# Editing a minibinder against a LuxR family regulator

A tryptophan on one of the target's helices is the landmark of this site, with leucines and alanines to one side and several arginines to the other. The target is a quorum sensing-dependent transcriptional regulator of the LuxR family from Stappia indica, possibly a single domain of it. The binder is an 83-residue helical miniprotein.

Target sequence: MTTTLEAVPFEAIAETRSDPLARELYRAWRSRVALTNRERDCVAWAAEGKTEWESAAILGIAPRTVESHLIAARRKLNAANKVHLVAIAFRLGLIG

Starting binder: SKEEFERLAKKVEEKYSKLVEAFEKNDKREFVKRFKEFLKAIDELNDLDIDDKELFKEKENIVESMEAKAKYYGGEMLERILQ

Predicted structure:
Amino acid sequence: MTTTLEAVPFEAIAETRSDPLARELYRAWRSRVALTNRERDCVAWAAEGKTEWESAAILGIAPRTVESHLIAARRKLNAANKVHLVAIAFRLGLIG
Amino acid sequence: SKEEFERLAKKVEEKYSKLVEAFEKNDKREFVKRFKEFLKAIDELNDLDIDDKELFKEKENIVESMEAKAKYYGGEMLERILQ
Repeated sequence: MTTTLEAVPFEAIAETRSDPLARELYRAWRSRVALTNRERDCVAWAAEGKTEWESAAILGIAPRTVESHLIAARRKLNAANKVHLVAIAFRLGLIG
Repeated sequence: SKEEFERLAKKVEEKYSKLVEAFEKNDKREFVKRFKEFLKAIDELNDLDIDDKELFKEKENIVESMEAKAKYYGGEMLERILQ
């Protein structure tokens, strides 16, 4: 079974804090859970009830690119669907 | 553009190759350096604005595959460092 940085055991997290290299590696991976500016913008417009086409027009990018950003955001936040994504993003203070 | 997609896709592959190289040598410090570079390259590719249907699909496949590889190698290296 593949180990993921998101599933690191509590004991490993504690040791990570005390080992400079482990801390650096862990931080690099953890920084990815933060949404990029474009991902955040796409999630924010979805939260305003915009379709991907409407969001694309607002942001000046292709609708397929909006879809890509929403897929990436769902992956980063482990969201099952768009509604869940918006809820998680609000809960974490990433939009709002 | 197709040219920018090809450049960024190649960059991701090159960073992946260097990451695996560091992993196989068990060079922990180099691995962490290459890991950061690899993640940055993935993000750059993922953020590329693509309207072409076939290129978009190819980008999504590459990004998904490379994120899975980052997750795997990152986890494995973390275990090695903490042993």

Nothing here was measured: all structures and outcomes are computed predictions. Each trial edits the template, meaning the best design so far, and is compared with it.

## Trial 1: D51M

Problem: What happens when Asp51, in the binder's loop between helices 2 and 3, becomes methionine?

Solution: Predicted binding is essentially unchanged. Asp51 only grazes the target's Ala62, and methionine finds no lasting partner, so neither side chain seems to contribute much. The template stays.

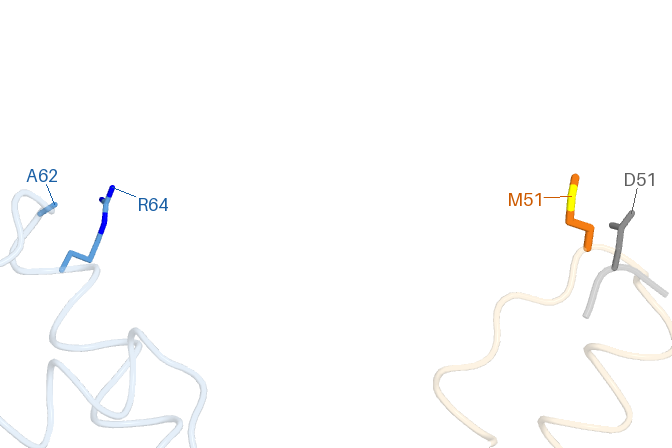
D51M near the target's Ala62 and Arg64, with the old side chain gray, the new one orange and target residues blue. Each close-up shows one of several predicted models, with close polar atoms joined by dashes; the text goes by what most predictions agree on, which may be fewer bonds.

## Trial 2: F56V

Problem: How does the binder fare with valine in place of Phe56 on helix 3?

Solution: The edit makes little difference to predicted binding. Phenylalanine lies against the target's Arg64 and Ser68, while the smaller valine reaches only Arg64. The ring appears dispensable in this design, but valine offers no advantage and is not kept.

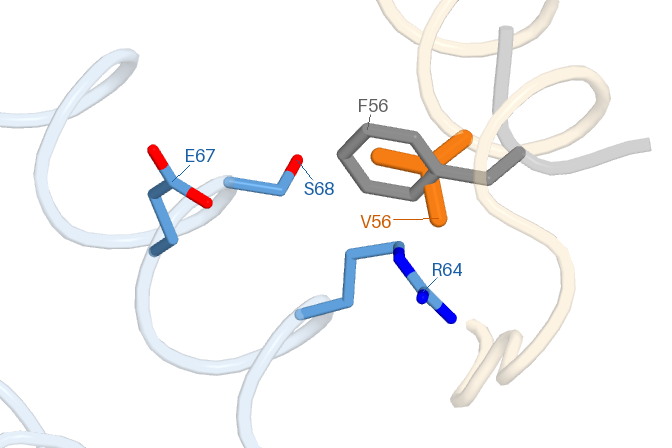
F56V with the target's Arg64, Glu67 and Ser68.

## Trial 3: K71Y and L82Y

Problem: What comes of putting tyrosines at positions 71 and 82 of the binder's helix 3?

Solution: Binding is predicted to stay about level. Lys71 rests on the target's Trp29, and Tyr71 adds Ala7 and Phe10. Leu82 meets the target's Ala22, and Tyr82 adds packing and hydrogen bonds with Ile13 and Arg17.

The binder's Ile81 also gains the target's Asp19, while its Val32 loses Leu21. The contacts do not explain why the wider footprint brings no benefit. Neither edit is retained.

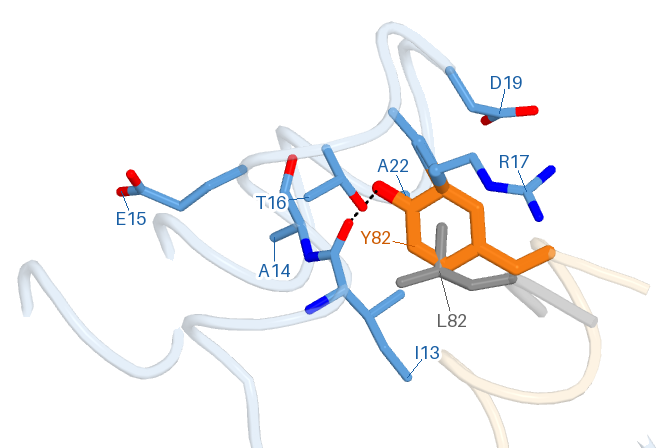
L82Y beside the target's Ile13, Arg17 and Ala22.

## Trial 4: R29Y, E60Q and L78Y

Problem: What if the binder takes tyrosine at position 29 on helix 2, along with glutamine at 60 and tyrosine at 78 on helix 3?

Solution: No clear shift in binding is predicted. Tyr29 settles against the target's Leu21, which Arg29 hardly reaches. Tyr78 keeps the leucine's contact with the target's Ala22 and trades Leu25 for Leu5, Val8 and Thr16. Gln60 loses the glutamate's hydrogen bond to the target's Ser68. Gains and losses may cancel, and the template stands.

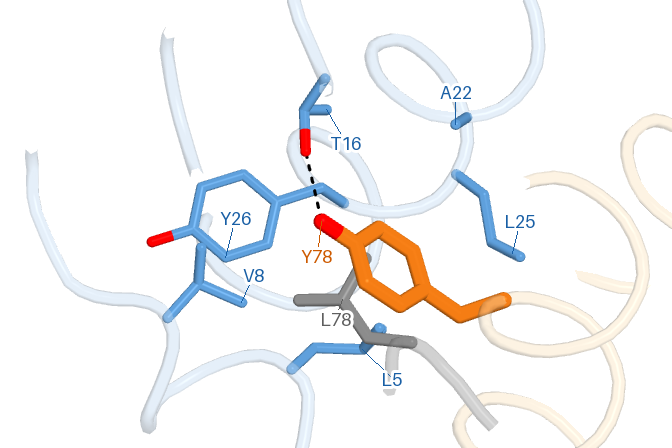
L78Y among the target's Leu5, Val8, Thr16, Ala22 and Leu25.

## Trial 5: F35W

Problem: Does it matter whether the binder carries phenylalanine or tryptophan at position 35 on helix 2?

Solution: For predicted binding, hardly at all. Both rings nestle against the target's Leu25, Ala28 and Trp29, and tryptophan also reaches Phe10. Phenylalanine probably covers this hydrophobic patch well enough already, and it remains.

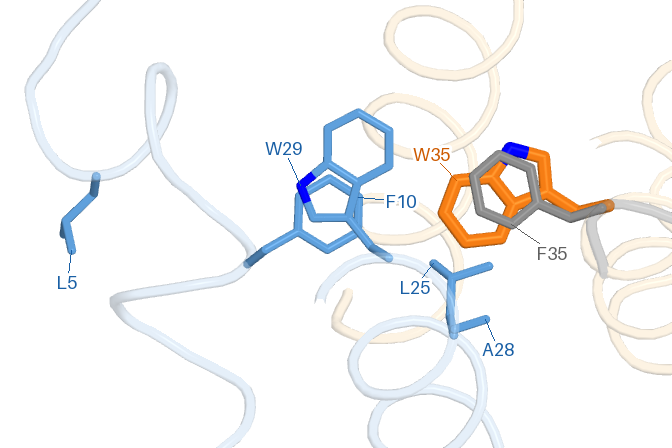
F35W with the target's Phe10, Leu25, Ala28 and Trp29.

## Trial 6: G74Y

Problem: What follows when Gly74 on the binder's helix 3 becomes tyrosine?

Solution: The edit is predicted to strengthen binding. With no side chain, glycine only brushes the target's Leu25, whereas tyrosine lies against Leu25, Tyr26 and Trp29. The ring probably buries hydrophobic surface that glycine leaves open. That appears to outweigh the binder's Leu39 losing Trp29 and its Leu78 losing Leu25. Tyr74 enters the template.

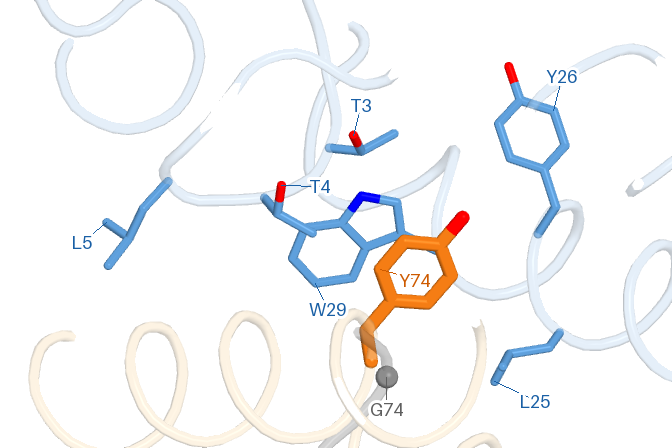
G74Y beside the target's Leu25, Tyr26 and Trp29.

## Trial 7: K36Y, K71V and L82V

Problem: How does the binder respond to tyrosine at position 36 on helix 2, plus valines at 71 and 82 on helix 3?

Solution: Together they are predicted to weaken binding. In the template, Lys36 forms a salt bridge with the target's Glu24, Lys71 leans on Trp29, and Leu82 touches Glu15 and Ala22. The edited binder has no reliable modelled placement, so its contacts are unknown. Tyrosine cannot form that salt bridge and valine has less reach, but no single edit can be blamed. All three are dropped.

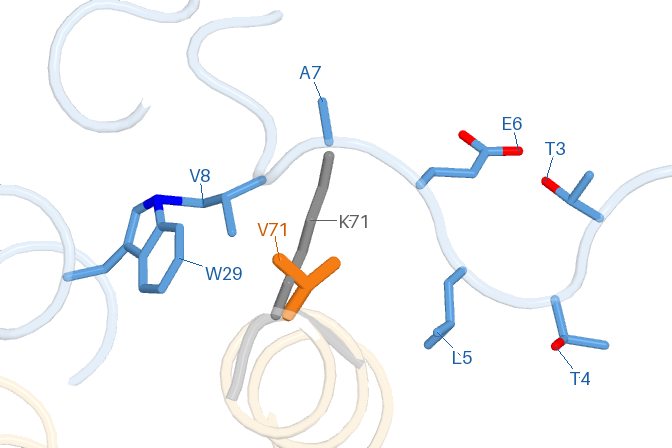
K71V with the target's Trp29 and its stretch from Thr3 to Val8.

## Trial 8: I50S, K53D and F56M

Problem: What is the effect of serine at the binder's loop position 50, with aspartate at 53 and methionine at 56 on helix 3?

Solution: Stronger binding is predicted for this set. Ile50 and Lys53 only skim the target's Arg64. Now Ser50 makes a backbone hydrogen bond to the target's Thr65, and Asp53 forms a salt bridge with Arg64. Met56 lies along the target's Arg64 and Thr65, where Phe56 meets Arg64 and Glu67 in the template.

Elsewhere, the binder's Glu60 gains a salt bridge to Arg64, its Asp51 loses a backbone hydrogen bond to that arginine, and its Asn46 gains a hydrogen bond to the target's Glu39. Replacing a positive charge with a negative one beside an arginine plausibly helps, though the credit cannot be divided. All three edits carry forward.

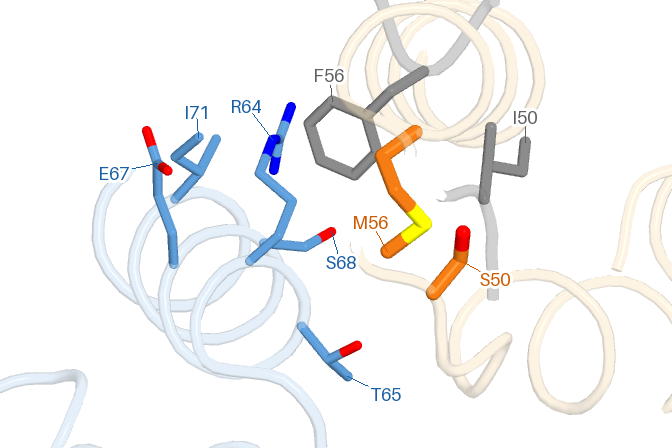
F56M and I50S around the target's Arg64, Thr65 and Glu67.

## Trial 9: N46D and A70L

Problem: What do aspartate at position 46 on the binder's helix 2 and leucine at 70 on helix 3 do together?

Solution: The pair is predicted to strengthen binding. Asn46 hydrogen bonds to the target's Glu39, whereas Asp46 forms a salt bridge with Arg32, at the price of sitting near Glu39's like charge. Ala70 has only glancing contact with the target's Trp29, as Leu70 does with Trp29 and Arg32. The binder's Glu64 also comes to rest against the target's Arg75. Engaging Arg32 may help, but neither edit is tested alone. Both join the template.

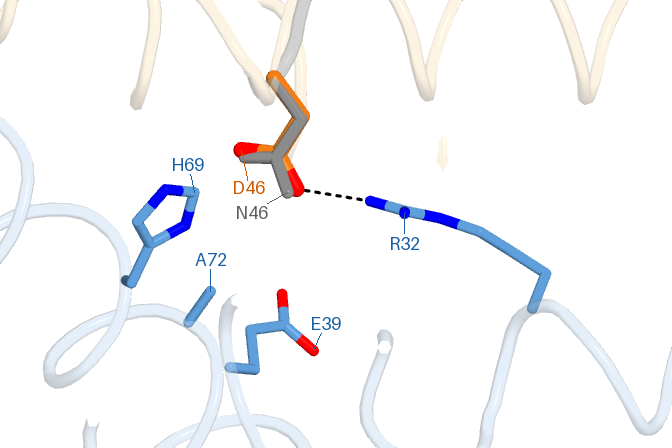
N46D with the target's Arg32 and Glu39.

## Trial 10: E67D

Problem: What results from shortening the binder's Glu67, on helix 3, to aspartate?

Solution: Predicted binding strengthens. Both acids form salt bridges with the target's Arg32 and Arg75, but with aspartate in place the binder's Leu70 sits firmly against Trp29 and Arg32. The shorter side chain may let the helix settle closer while preserving the charge pairing. Asp67 is adopted.

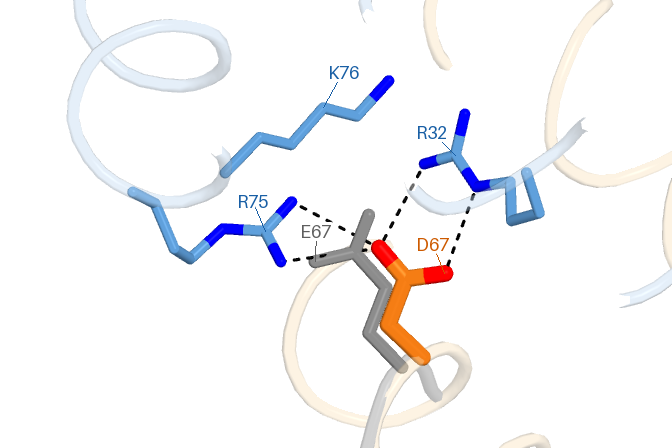
E67D with the target's Arg32 and Arg75.

## Trial 11: D46T

Problem: What happens if the binder's Asp46, on helix 2, becomes threonine?

Solution: Predicted binding holds roughly steady. The salt bridge to the target's Arg32 becomes a hydrogen bond, and the close approach of like charges at Glu39 disappears. These effects may offset each other, suggesting that a negative charge is optional here. The template keeps Asp46.

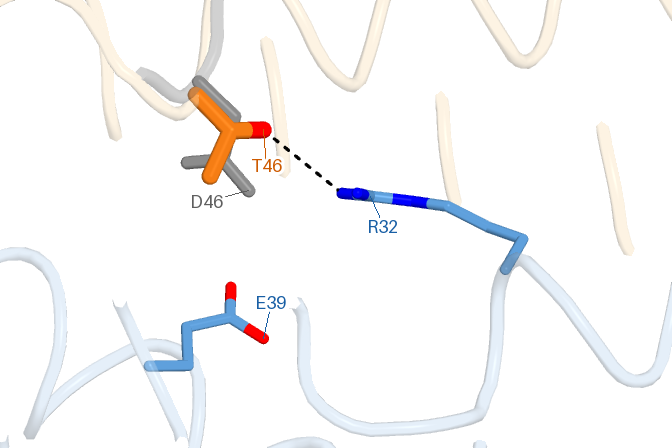
D46T near the target's Arg32 and Glu39.

## Trial 12: D46R

Problem: And if the binder's Asp46 becomes arginine?

Solution: This is predicted to weaken binding sharply. Arg46 makes only slight contact with the target's Arg32, the aspartate's salt bridge partner. The binder's Asp43 also loses its bridge to Arg32, its Asp49 loses a hydrogen bond to Ala62, and its Met56 leaves Arg64. A long, positive side chain facing another arginine probably unsettles the whole region. The edit is discarded.

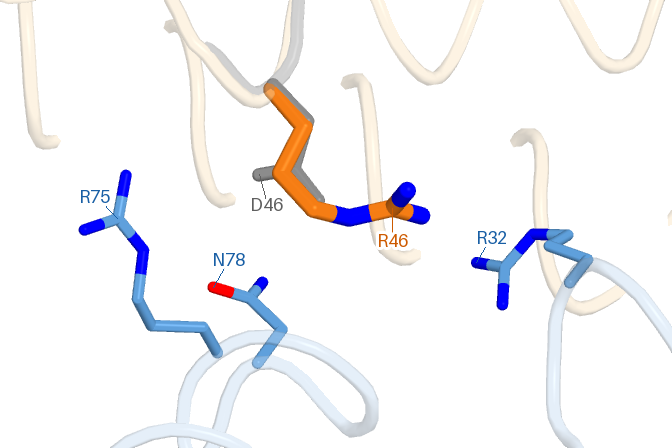
D46R with the target's Arg32, Arg75 and Asn78, the old binder laid onto the new pose.

## Trial 13: D49S

Problem: What does serine do in place of Asp49 in the binder's loop?

Solution: Binding is predicted to weaken. Aspartate touches the target's Ile61 and Thr65 and hydrogen bonds to both Thr65 and the backbone of Ala62. Serine keeps only the Thr65 contacts, and the binder's Leu70 slips off Trp29. Serine seems too short to span these partners, so Asp49 stays.

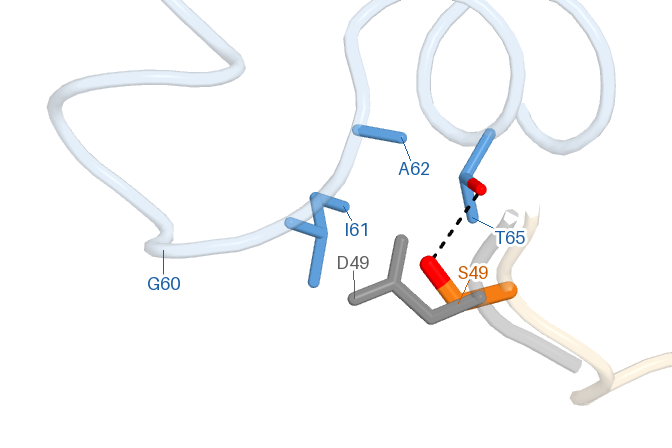
D49S beside the target's Ile61, Ala62 and Thr65.

## Trial 14: M56D

Problem: How does aspartate fare in place of Met56 on the binder's helix 3?

Solution: A large loss of binding is predicted. Methionine lies against the target's Arg64 and Thr65, but aspartate holds no stable contact. Hydrogen bonds also vanish from the binder's Asp49, Ser50 and Lys59 to the target's Ala62, Thr65 and Ser68, respectively. Despite the nearby arginine, this position seems to need a nonpolar side chain, which fits the earlier tolerance of valine. Met56 remains.

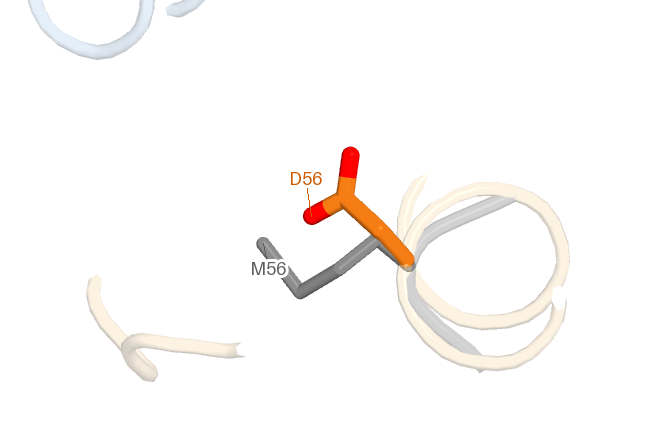
M56D, with the old binder laid onto the new pose and no target residue close enough to be drawn.

## Trial 15: L39F and E60D

Problem: What comes of phenylalanine at position 39 on the binder's helix 2 and aspartate at 60 on helix 3?

Solution: The combination is predicted to weaken binding. Phe39 keeps the leucine's contacts with the target's Ala28 and Arg32 and adds Ser31. Asp60, like glutamate, forms a salt bridge with the target's Arg64 and a hydrogen bond to Ser68.

However, the binder's Lys59 loses its hydrogen bond to Ser68, and its Asp53 comes near the like charge of the target's Glu67. These indirect shifts may explain the result, though either edit could cause them. Neither is kept.

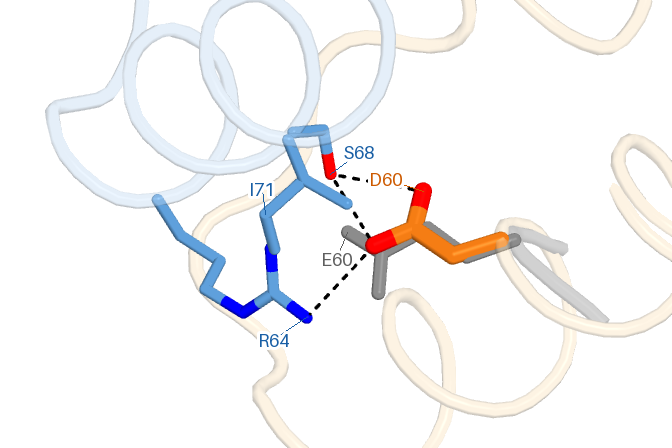
E60D with the target's Arg64, Ser68 and Ile71.

## Trial 16: M56F and Y74G

Problem: What if positions 56 and 74 on the binder's helix 3 return to phenylalanine and glycine?

Solution: Predicted binding becomes much weaker. Phe56 keeps the methionine's contacts with the target's Arg64 and Thr65 and adds Ser68. Gly74 gives up the tyrosine's hold on the target's Leu25, Tyr26 and Trp29. The binder's Ser50 and Lys59 also lose their hydrogen bonds, and its Glu60 loses its salt bridge. Removing the tyrosine probably matters, given trial 6, but phenylalanine may share the blame. The template is unchanged.

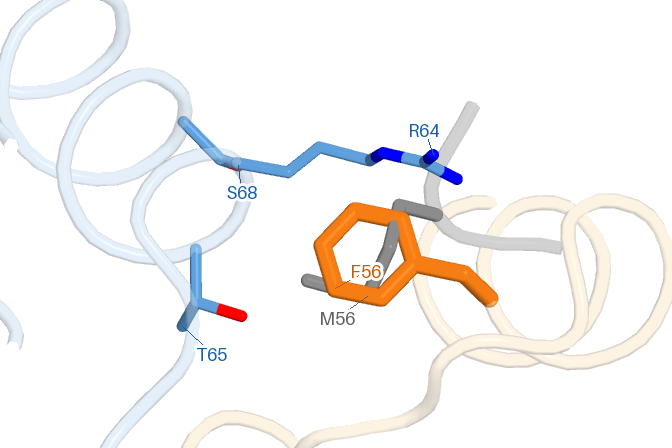
M56F beside the target's Arg64, Thr65 and Ser68.

## The resulting design

The best design is the template from trial 10, carrying N46D, I50S, K53D, F56M, E67D, A70L and G74Y. It is predicted to bind far more strongly than the starting binder, with a confidently modelled interface.

Final binder: SKEEFERLAKKVEEKYSKLVEAFEKNDKREFVKRFKEFLKAIDELDDLDSDDDELMKEKENIVESMDAKLKYYYGEMLERILQ

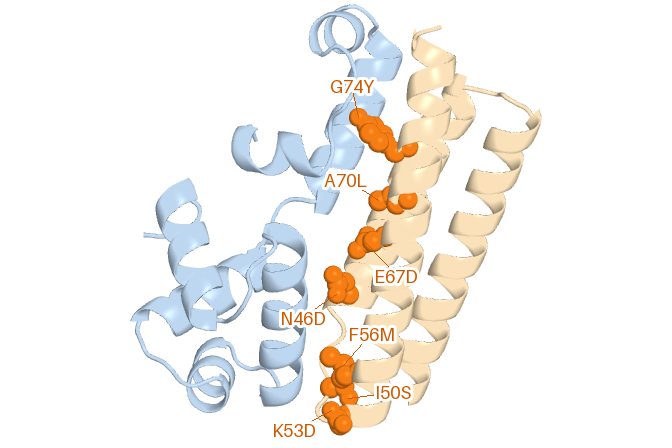
The whole final complex, with the target pale blue, the binder pale orange and side chains that differ from the start as orange spheres.

## What does this target want from a binder?

The predictions favor hydrophobic cover for the target's Leu21, Ala22, Leu25, Tyr26, Ala28 and Trp29. The binder's Phe31, Val32, Phe35, Leu39, Leu70, Met77, Leu78, Ile81 and Leu82 supply it, with an aromatic ring at 74 as the clearest single addition. Larger rings at 35, 71, 78 and 82 bring no predicted gain in the designs tried.

They also favor acids facing the target's arginines: the binder's Asp43 and Asp46 at Arg32, Asp53 and Glu60 at Arg64, and the short Asp67 at both Arg32 and Arg75. Threonine serves about equally well at 46. The binder's Lys36 pairs with the target's Glu24, while Asp49 and a nonpolar residue at 56 hold the region around the target's Thr65.

The predictions argue against arginine at binder position 46, serine at 49, aspartate at 56 and glycine at 74.